# Editing an antibody Fv against a *Winogradskyella psychrotolerans* protein

The target was the secretion system C-terminal sorting domain-containing protein of *Winogradskyella psychrotolerans*.

Target sequence: MNIYPNPVSDNLFISKPNSEVLDVVLYDIYGNSVLQQKTIGESVDVSILTEGIYFIEISSENGRRIQKIIKA

Starting heavy (HC) and light (LC) variable domains, each numbered sequentially: VH: EVQLVESGGGLVQPGGSLRLSCAASEFNVSNYRMSWVRQAPGKGLEWVSVIISPYIIDYADSVKGRFTISRDSSKNTLYLQMNSLRAEDTAVYYCARLQDPGGPGYWGQGTLVTVSS VL: DIQMTQPPSPLFASVGDRVTITCRASQSLYGLLAWYQQKPGKAPKLLIYKASNLASGVPSRFSGSGSETEFTLTISSLQPDDFATYYCQQYPDLSATFGQGTKVEIK

This is the structural model for those sequences.
């Protein structure tokens, strides 16, 4: 599972080997949840987020991925 | 006013365990980036652990596998479970909250952990 | 981990001096750097957040600068209360590491 681009401006793409439902949560560096989304799709619209550092958590039945995201 | 009060420190033998508690007031520990920071006698500040969510957690390499950070929102308390303690874990342990506008702006007064035979 | 480097302690100064303390990061912090003051037996006190913003209740003689990897804390006119140890901390990373500290001592 790959998450790109980083830095990101508008859309964050999630590359995965199968079609499974993903739970996506973004947190700011202060611990506020700023976006929550369920998706089967390839992208998350982050265009409304202010420039800064975020932590993304992506979870499915097959695992969990956490990554630092730089919003431009 | 925001307060953080650490407890659970004390004298313990090498290989022993302690659980530190940090009781918070005026905010919910589950809504903030919470950290443990320690300071060995005469030494600098060392970041130990952070929690943002039940799944977004990290540890300093020196404590990975031995320490576990957690929080209980019903008790509004942050915890640090410390196992397999070593002499080099001797320090004052601070609980801290990171918030906008920036940084760990709120610190407890610390609790002393002494690991000695 | 982001490595944080501060100059060797101690830094000797006299009351009234302009004091500058530096902090270098191994990678860009996007301005997310804090400065702390610590006196013996006390918890650290936040001075500066986001590299240049003065924390509430901190005297205006303290200021900060920097945006990427090089940061400074400046005390424009050192007061007796300012003899202490100063730490920088980065926080864009989960592993929010500190510099080793710079102790300001009386000359």
């Amino acid at each position: 599972m790959n998450i790109y681009p980083n830095p990101v401006s508008d859309n964050l793409f999630i590359s995965k080997p199968n079609s499974e439902v993903l739970d996506v949560v973004l947190y700011d560096i202060y611990g506020n949840s700023v976006l929550q989304q369920k998706t089967i799709g390839e992208s998350v619209d982050v265009s409304i987020l202010t420039e800064g550092i975020y932590f993304i958590e992506i979870s499915s039945e097959n695992g969990r991925r956490i990554q630092k995201i730089i919003k431009a | 006013e925001v307060q953080l009060v650490e407890s659970g420190g004390g004298l313990v033998q090498p290989g022993g365990s302690l659980r530190l508690s940090c009781a918070a007031s005026e905010f919910n520990v589950s809504n903030y980036r919470m950290s443990w920071v320690r300071q060995a006698p005469g030494k600098g500040l060392e970041w130990v652990s952070v929690i943002i969510s039940p799944y977004i957690i990290d540890y300093a390499d020196s404590v990975k596998g031995r320490f576990t950070i957690s929080r209980d929102s019903s008790k509004n308390t942050l915890y640090l479970q410390m196992n397999s303690l070593r002499a080099e874990d001797t320090a004052v342990y601070y609980c801290a909250r990171l918030q906008d506008p920036g940084g760990p702006g709120y610190w407890g007064q610390g609790t002393l952990v002494t690991v000695s035979s | 981990d982001i490595q944080m480097t501060q100059p060797p302690s101690p830094l000797f100064a006299s009351v009234g001096d302009r004091v500058t303390i530096t902090c270098r990061a191994s990678q860009s912090l996007y301005g997310l750097l804090a400065w702390y003051q610590q006196k013996p037996g006390k918890a650290p006190k936040l001075l500066i957040y986001k590299a240049s913003n003065l924390a509430s209740g901190v005297p205006s003689r303290f200021s900060g600068s920097g945006s990427e990897t090089e940061f400074t804390l400046t005390i424009s006119s050192l007061q007796p209360d300012d003899f202490a140890t100063y730490y920088c901390q980065q926080y864009p990373d989960l592993s929010a590491t500190f510099g080793q500290g710079t102790k300001v001592e009386i000359k």

All structures and outcomes below were predicted computationally, and none was measured.

## 1. HC Gly105Pro/LC Pro92Thr

HC Gly105, in CDR-H3, had no lasting contact with the target, while LC Pro92, in CDR-L3, grazed target Ile53, Phe55 and Lys68. Computed binding went up relative to the starting design, and this variant became the current lead. Pro105 remained out of contact and Thr92 brushed the same residues, so the contacts did not explain the gain. Exchanging prolines may have altered the loops' preferred shapes.

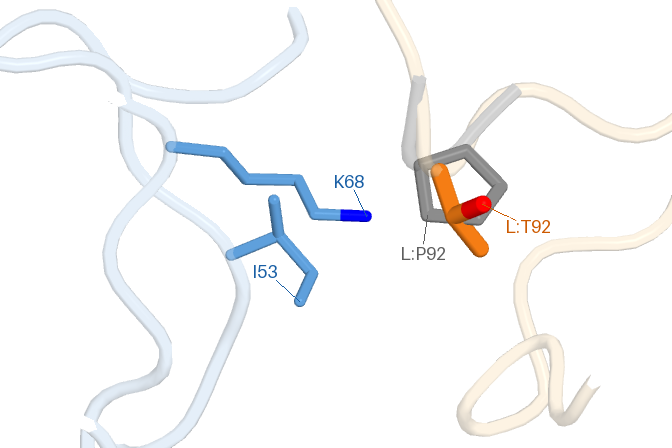
LC Pro92Thr near target Ile53 and Lys68, with the old side chain gray, the new one orange and target residues blue. Only one of the repeated predictions is pictured each time, with dashes for its possible hydrogen bonds; a bond that most other predictions lack is treated as absent in the text.

## 2. LC Tyr91Ala/Thr92Leu

In CDR-L3, Tyr91 rested against target Ile29 and Tyr30, and Thr92 lightly touched target Ile53, Phe55 and Lys68. The variant was predicted to bind far worse than the current lead. It could not be placed reliably on the target, leaving its contacts unknown. The longer leucine may have crowded the site, although its effect could not be separated from removal of the ring.

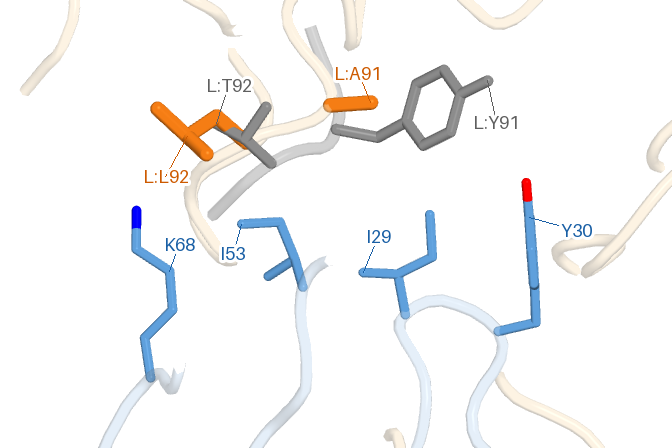
LC Tyr91Ala/Thr92Leu laid onto the earlier design's pose, with target Ile29, Tyr30, Ile53 and Lys68.

## 3. HC Ser53Gly/Gln99His/LC Ala96Ser

HC Ser53, in CDR-H2, lay against target Tyr27 and hydrogen-bonded to target Glu57. HC Gln99 skimmed target Tyr30, and LC Ala96 made no persistent contact. The edits were predicted to improve binding, and all were carried forward. Gly53 lost the hydrogen bond and only grazed Tyr27, while His99 and Ser96 behaved like their predecessors. Glycine permits unusual backbone angles and might have eased the CDR-H2 turn, but its contribution was not isolated.

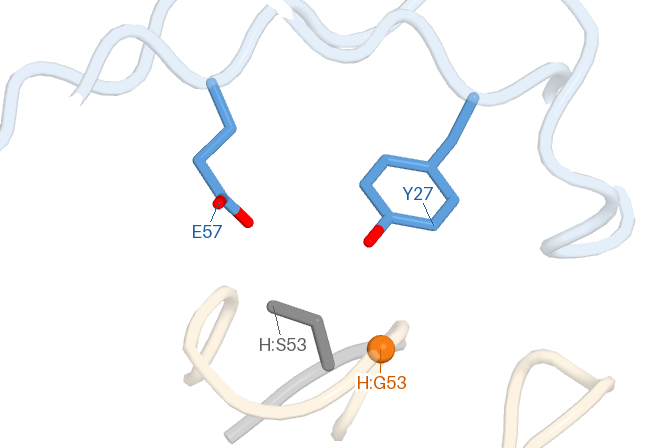
HC Ser53Gly beside target Tyr27 and Glu57.

## 4. HC Arg33Ile/Pro101Ile

Arg33, in CDR-H1, hydrogen-bonded to the backbone of target Ile29, formed a main-chain hydrogen bond with target Tyr30 and leaned against that tyrosine. Pro101, in CDR-H3, also met target Tyr30. A large predicted loss followed, and the edits were discarded. No dependable binding position emerged. Isoleucine has neither arginine's reach nor proline's constrained backbone, so either edit could have loosened the hold on this target loop.

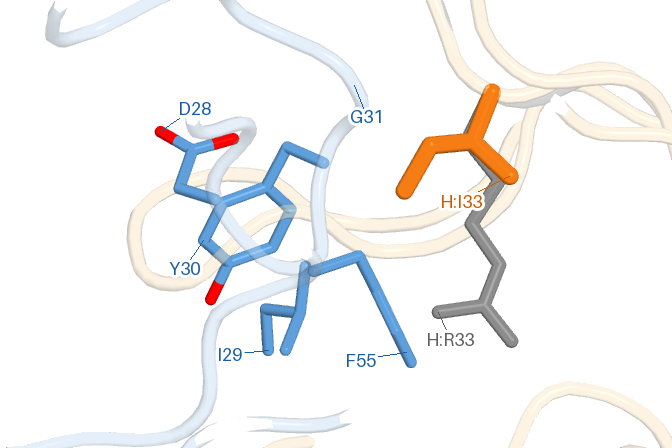
HC Arg33Ile laid onto the earlier design's pose, with target Asp28, Ile29, Tyr30, Gly31 and Phe55.

## 5. HC Gly53Ser/Leu98Phe/LC Thr92Pro

In the current lead, HC Gly53 brushed target Tyr27, HC Leu98 sat against target Tyr30, and LC Thr92 had settled against target Ile53. The combination was predicted to destabilize the complex and was dropped. Ser53 regained its contacts with Tyr27 and Glu57, whereas Pro92 made only glancing ones. Phe98 still met target Tyr30, but HC Arg33 no longer packed there. The larger ring may have displaced the arginine, though the two reversions could also account for the loss.

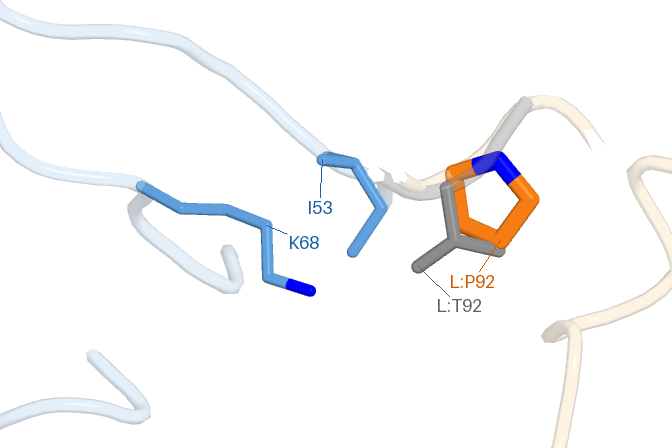
LC Thr92Pro near target Ile53 and Lys68.

## 6. HC Arg33Phe/Ile56Tyr/His99Val

Arg33 held the target's Ile29–Tyr30 loop, Ile56 in CDR-H2 contacted target Tyr27 and Ile66, and His99 grazed target Tyr30. Computed binding fell steeply, so the current lead was kept. The placement of the variant was too uncertain to assign contacts. A phenylalanine side chain cannot donate hydrogen bonds as arginine does, and tyrosine may also have been too bulky at position 56.

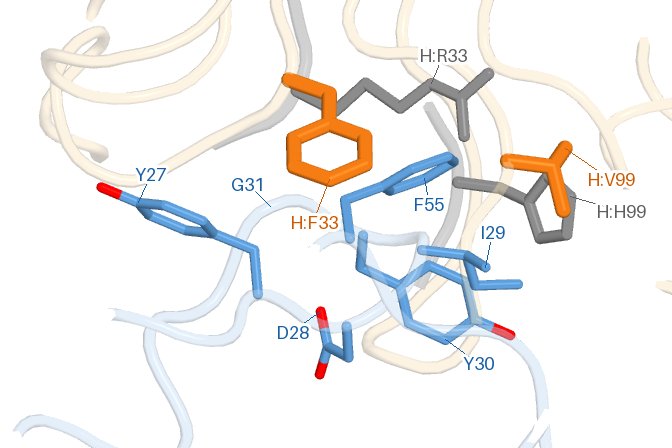
HC Arg33Phe/His99Val laid onto the earlier design's pose, with target Tyr27 to Gly31 and Phe55.

## 7. HC Asn31Tyr/Ile56Val

Asn31, in CDR-H1, lightly touched target Gly31 and Asn32, while Ile56 lay against target Tyr27 and Ile66. Predicted binding was essentially unchanged, and neither edit was retained. Tyr31 only skimmed target Tyr30, Gly31 and Asn32, and Val56 preserved the isoleucine's contacts. A slightly smaller branched side chain apparently sufficed for this hydrophobic patch.

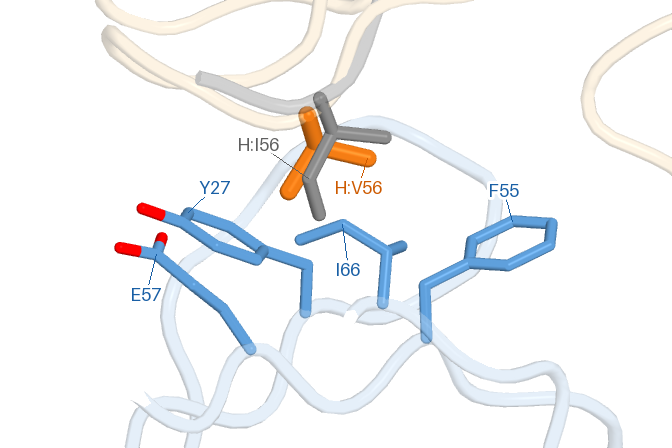
HC Ile56Val with target Tyr27, Phe55, Glu57 and Ile66.

## 8. HC Tyr32Val/Pro104Arg

Tyr32, in CDR-H1, made glancing contact with target Tyr30, Gly31 and Asn32, and Pro104, in CDR-H3, had no sustained contact. The pair was predicted to stabilize the complex, giving a new current lead. Val32 brushed only target Tyr30 and Gly31, and Arg104 found no steady partner. With no new contact at either site, the benefit may have arisen indirectly through loop conformation.

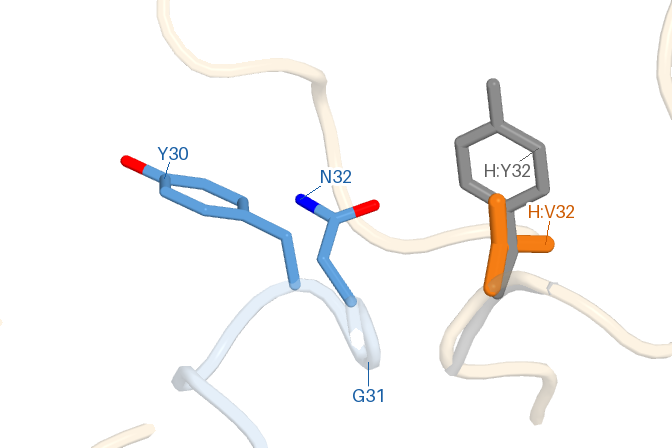
HC Tyr32Val near target Tyr30, Gly31 and Asn32.

## 9. HC Leu98Glu/LC Tyr91Ala/Thr92Val

HC Leu98 rested against target Tyr30, LC Tyr91 against target Ile29, and LC Thr92 against target Ile53. Computed binding stayed about level, and the current lead remained. Glu98 lost steady contact, while Ala91 and Val92 only grazed the target. These contacts therefore seemed dispensable here. The tolerance of Tyr91Ala cast suspicion on Leu92 in variant 2, since valine is much closer to threonine in shape, although the two backgrounds differed.

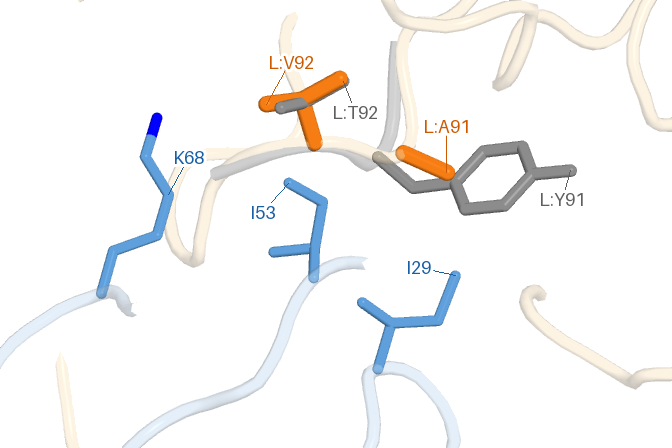
LC Tyr91Ala/Thr92Val with target Ile29, Ile53 and Lys68.

## 10. HC Arg33Thr/Asp100Thr

Arg33 both hydrogen-bonded to the target's Ile29–Tyr30 backbone and pressed against the tyrosine, which Asp100 in CDR-H3 now only brushed. The edits were predicted to impair binding severely and were rejected. Thr33 bonded to the backbone of target Ile29, Tyr30 and Gly31 but lost the packing, and Thr100 remained marginal. HC His99 gained contact with target Ile29, while LC Leu32 lost its hold on target Ile29 and Ile53. Hydrogen bonds alone thus seemed insufficient, and arginine's length may have helped seat both chains.

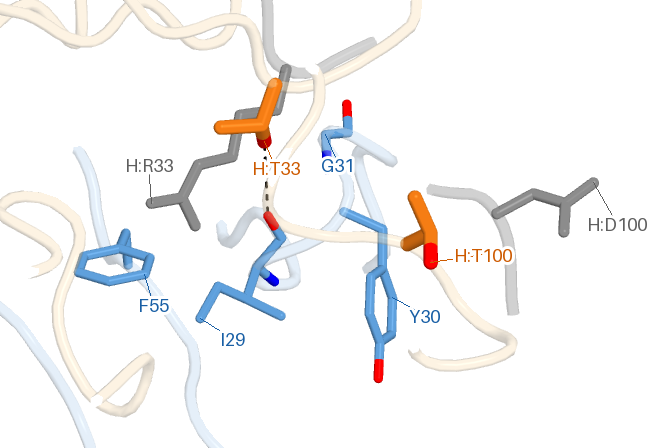
HC Arg33Thr/Asp100Thr with target Ile29, Tyr30, Gly31 and Phe55.

## 11. HC Gly53Ile/Pro101Ile/LC Tyr30Thr

HC Gly53 skimmed target Tyr27, and HC Pro101 lay against target Tyr30. LC Tyr30, in CDR-L1, covered target Ile53 and Ile70. This variant was predicted to bind much worse and was set aside. The model found no trustworthy arrangement of the complex. Isoleucines could have strained either HC loop, and threonine was probably too short to cover the target's hydrophobic pair.

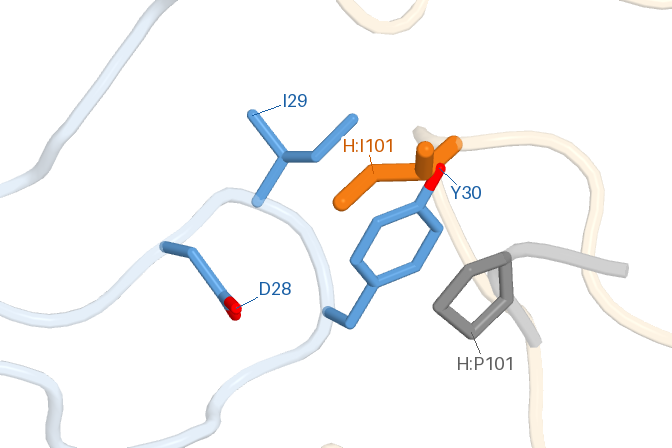
HC Pro101Ile laid onto the earlier design's pose, with target Asp28, Ile29 and Tyr30.

## 12. HC Gly53Ser/Pro101Leu

Gly53 had only slight contact with target Tyr27, whereas Pro101 sat firmly against target Tyr30. Computed binding went down, leaving the current lead in place. Leu101 kept the Tyr30 contact, and Ser53 again met target Tyr27 and bonded to Glu57, but HC Ile52 lost contact with target Gly31. Serine may have shifted its neighbor in CDR-H2, or leucine may have left CDR-H3 less constrained.

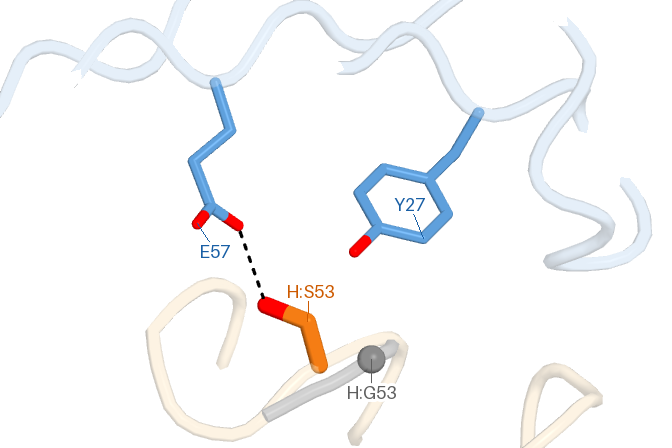
HC Gly53Ser beside target Tyr27 and Glu57.

## 13. HC Tyr55Lys/His99Leu/LC Asp93Ile

HC Tyr55, in CDR-H2, lay against target Glu57 and Arg64, and HC His99 grazed target Tyr30. LC Asp93, in CDR-L3, formed a salt bridge with target Lys68. The result was a large predicted loss, and no edit was kept. The binding geometry could not be established. Isoleucine cannot pair with Lys68, and Lys55 might have been repelled by Arg64 despite the nearby Glu57.

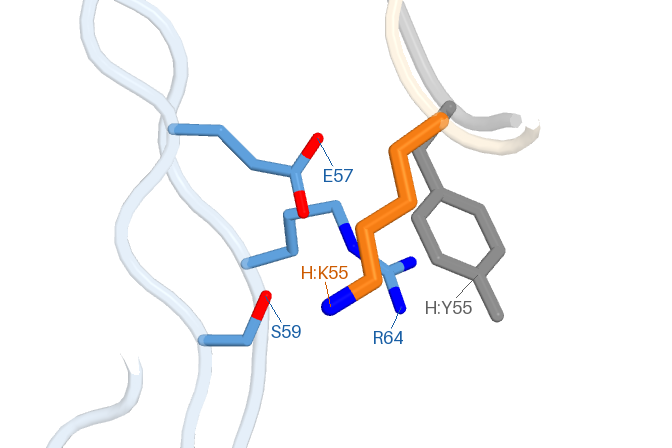
HC Tyr55Lys laid onto the earlier design's pose, with target Glu57, Ser59 and Arg64.

## 14. HC Ile52Pro/LC Thr92Val

HC Ile52, in CDR-H2, contacted target Tyr27, Gly31 and Phe55, and LC Thr92 met target Ile53. The pair was predicted to destabilize the complex greatly and was not adopted. No reliable contacts could be read from the model. Because Val92 had been tolerated in variant 9, proline was the likelier cause: it would shorten the hydrophobic side chain and remove a backbone hydrogen-bond donor.

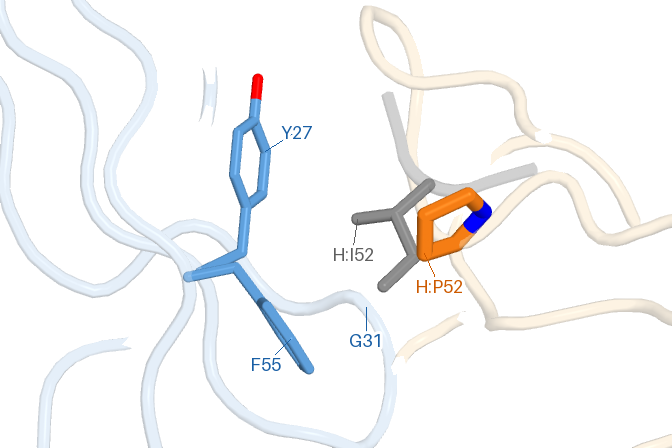
HC Ile52Pro with target Tyr27, Gly31 and Phe55.

## 15. HC Gly53Ser/Tyr55Gly/His99Pro

Gly53 and His99 lightly touched target Tyr27 and Tyr30, respectively, while Tyr55 rested against target Glu57 and Arg64. The variant was predicted to bind worse than the current lead. Ser53 recovered its Tyr27 contact and Glu57 bond, and Pro99 stayed peripheral. Gly55 only brushed target Glu57, Arg64 and Ile66, while HC Ile56 gained contact with Glu57. Loss of the ring plausibly contributed, but every return to Ser53 had accompanied a predicted loss.

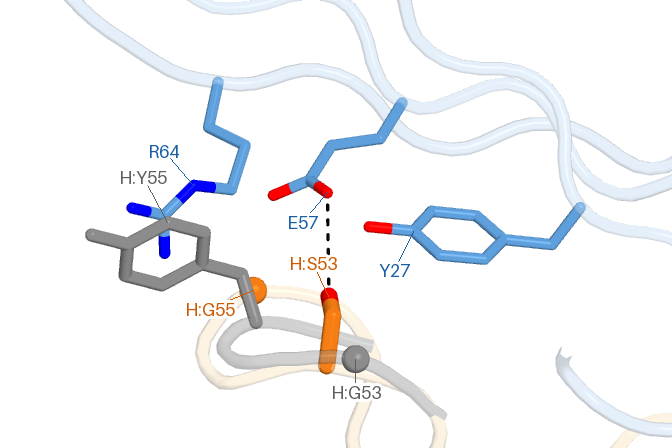
HC Gly53Ser/Tyr55Gly with target Tyr27, Glu57 and Arg64.

## The resulting design and the target's preferences

Variant 8 was the best overall, with a confidently modelled interface and far better predicted binding than the starting design. It carried HC Tyr32Val/Ser53Gly/Gln99His/Pro104Arg/Gly105Pro and LC Pro92Thr/Ala96Ser.

Final sequences: VH: EVQLVESGGGLVQPGGSLRLSCAASEFNVSNVRMSWVRQAPGKGLEWVSVIIGPYIIDYADSVKGRFTISRDSSKNTLYLQMNSLRAEDTAVYYCARLHDPGGRPYWGQGTLVTVSS VL: DIQMTQPPSPLFASVGDRVTITCRASQSLYGLLAWYQQKPGKAPKLLIYKASNLASGVPSRFSGSGSETEFTLTISSLQPDDFATYYCQQYTDLSSTFGQGTKVEIK

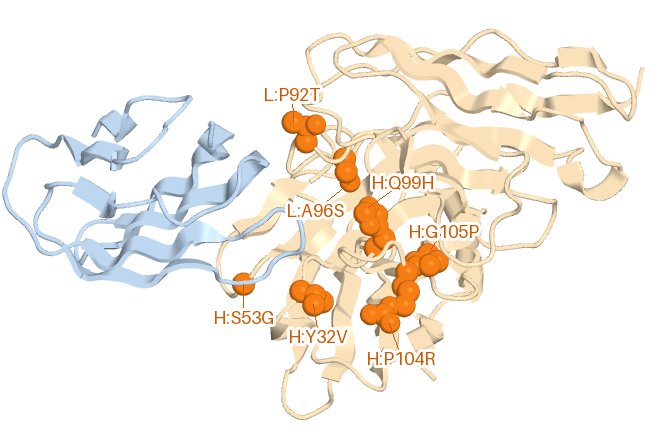
The final complex, with the target pale blue, the binder pale orange and side chains that differ from the start as orange spheres.

The gains came from edits at the margins of the interface or outside it, and since edits always came in groups, single-position preferences remain inferences. At the target's Ile29–Tyr30 loop, the predictions favored HC Arg33, which combined hydrogen bonding with packing, alongside HC Pro101. On the target's strands they favored hydrophobic cover: HC Ile52 against Tyr27 and Phe55, isoleucine or valine at HC 56 against Tyr27 and Ile66, and HC Tyr55 across Glu57 and Arg64.

In the favored light chain, Tyr30, Leu32 and Leu94 covered target Ile29, Ile53, Phe55 and Ile70, a compact threonine occupied position 92, and acidic Asp93 paired with target Lys68. Leu32 and Leu94 were never edited, while HC 31, HC 98 and LC 91 appeared to tolerate change.

The predictions argued against replacing HC Arg33 or Pro101, putting proline at HC 52 or leucine at LC 92, and removing the LC Tyr30 ring or the Asp93 charge. They also favored glycine at HC 53, even at the cost of a hydrogen bond to target Glu57.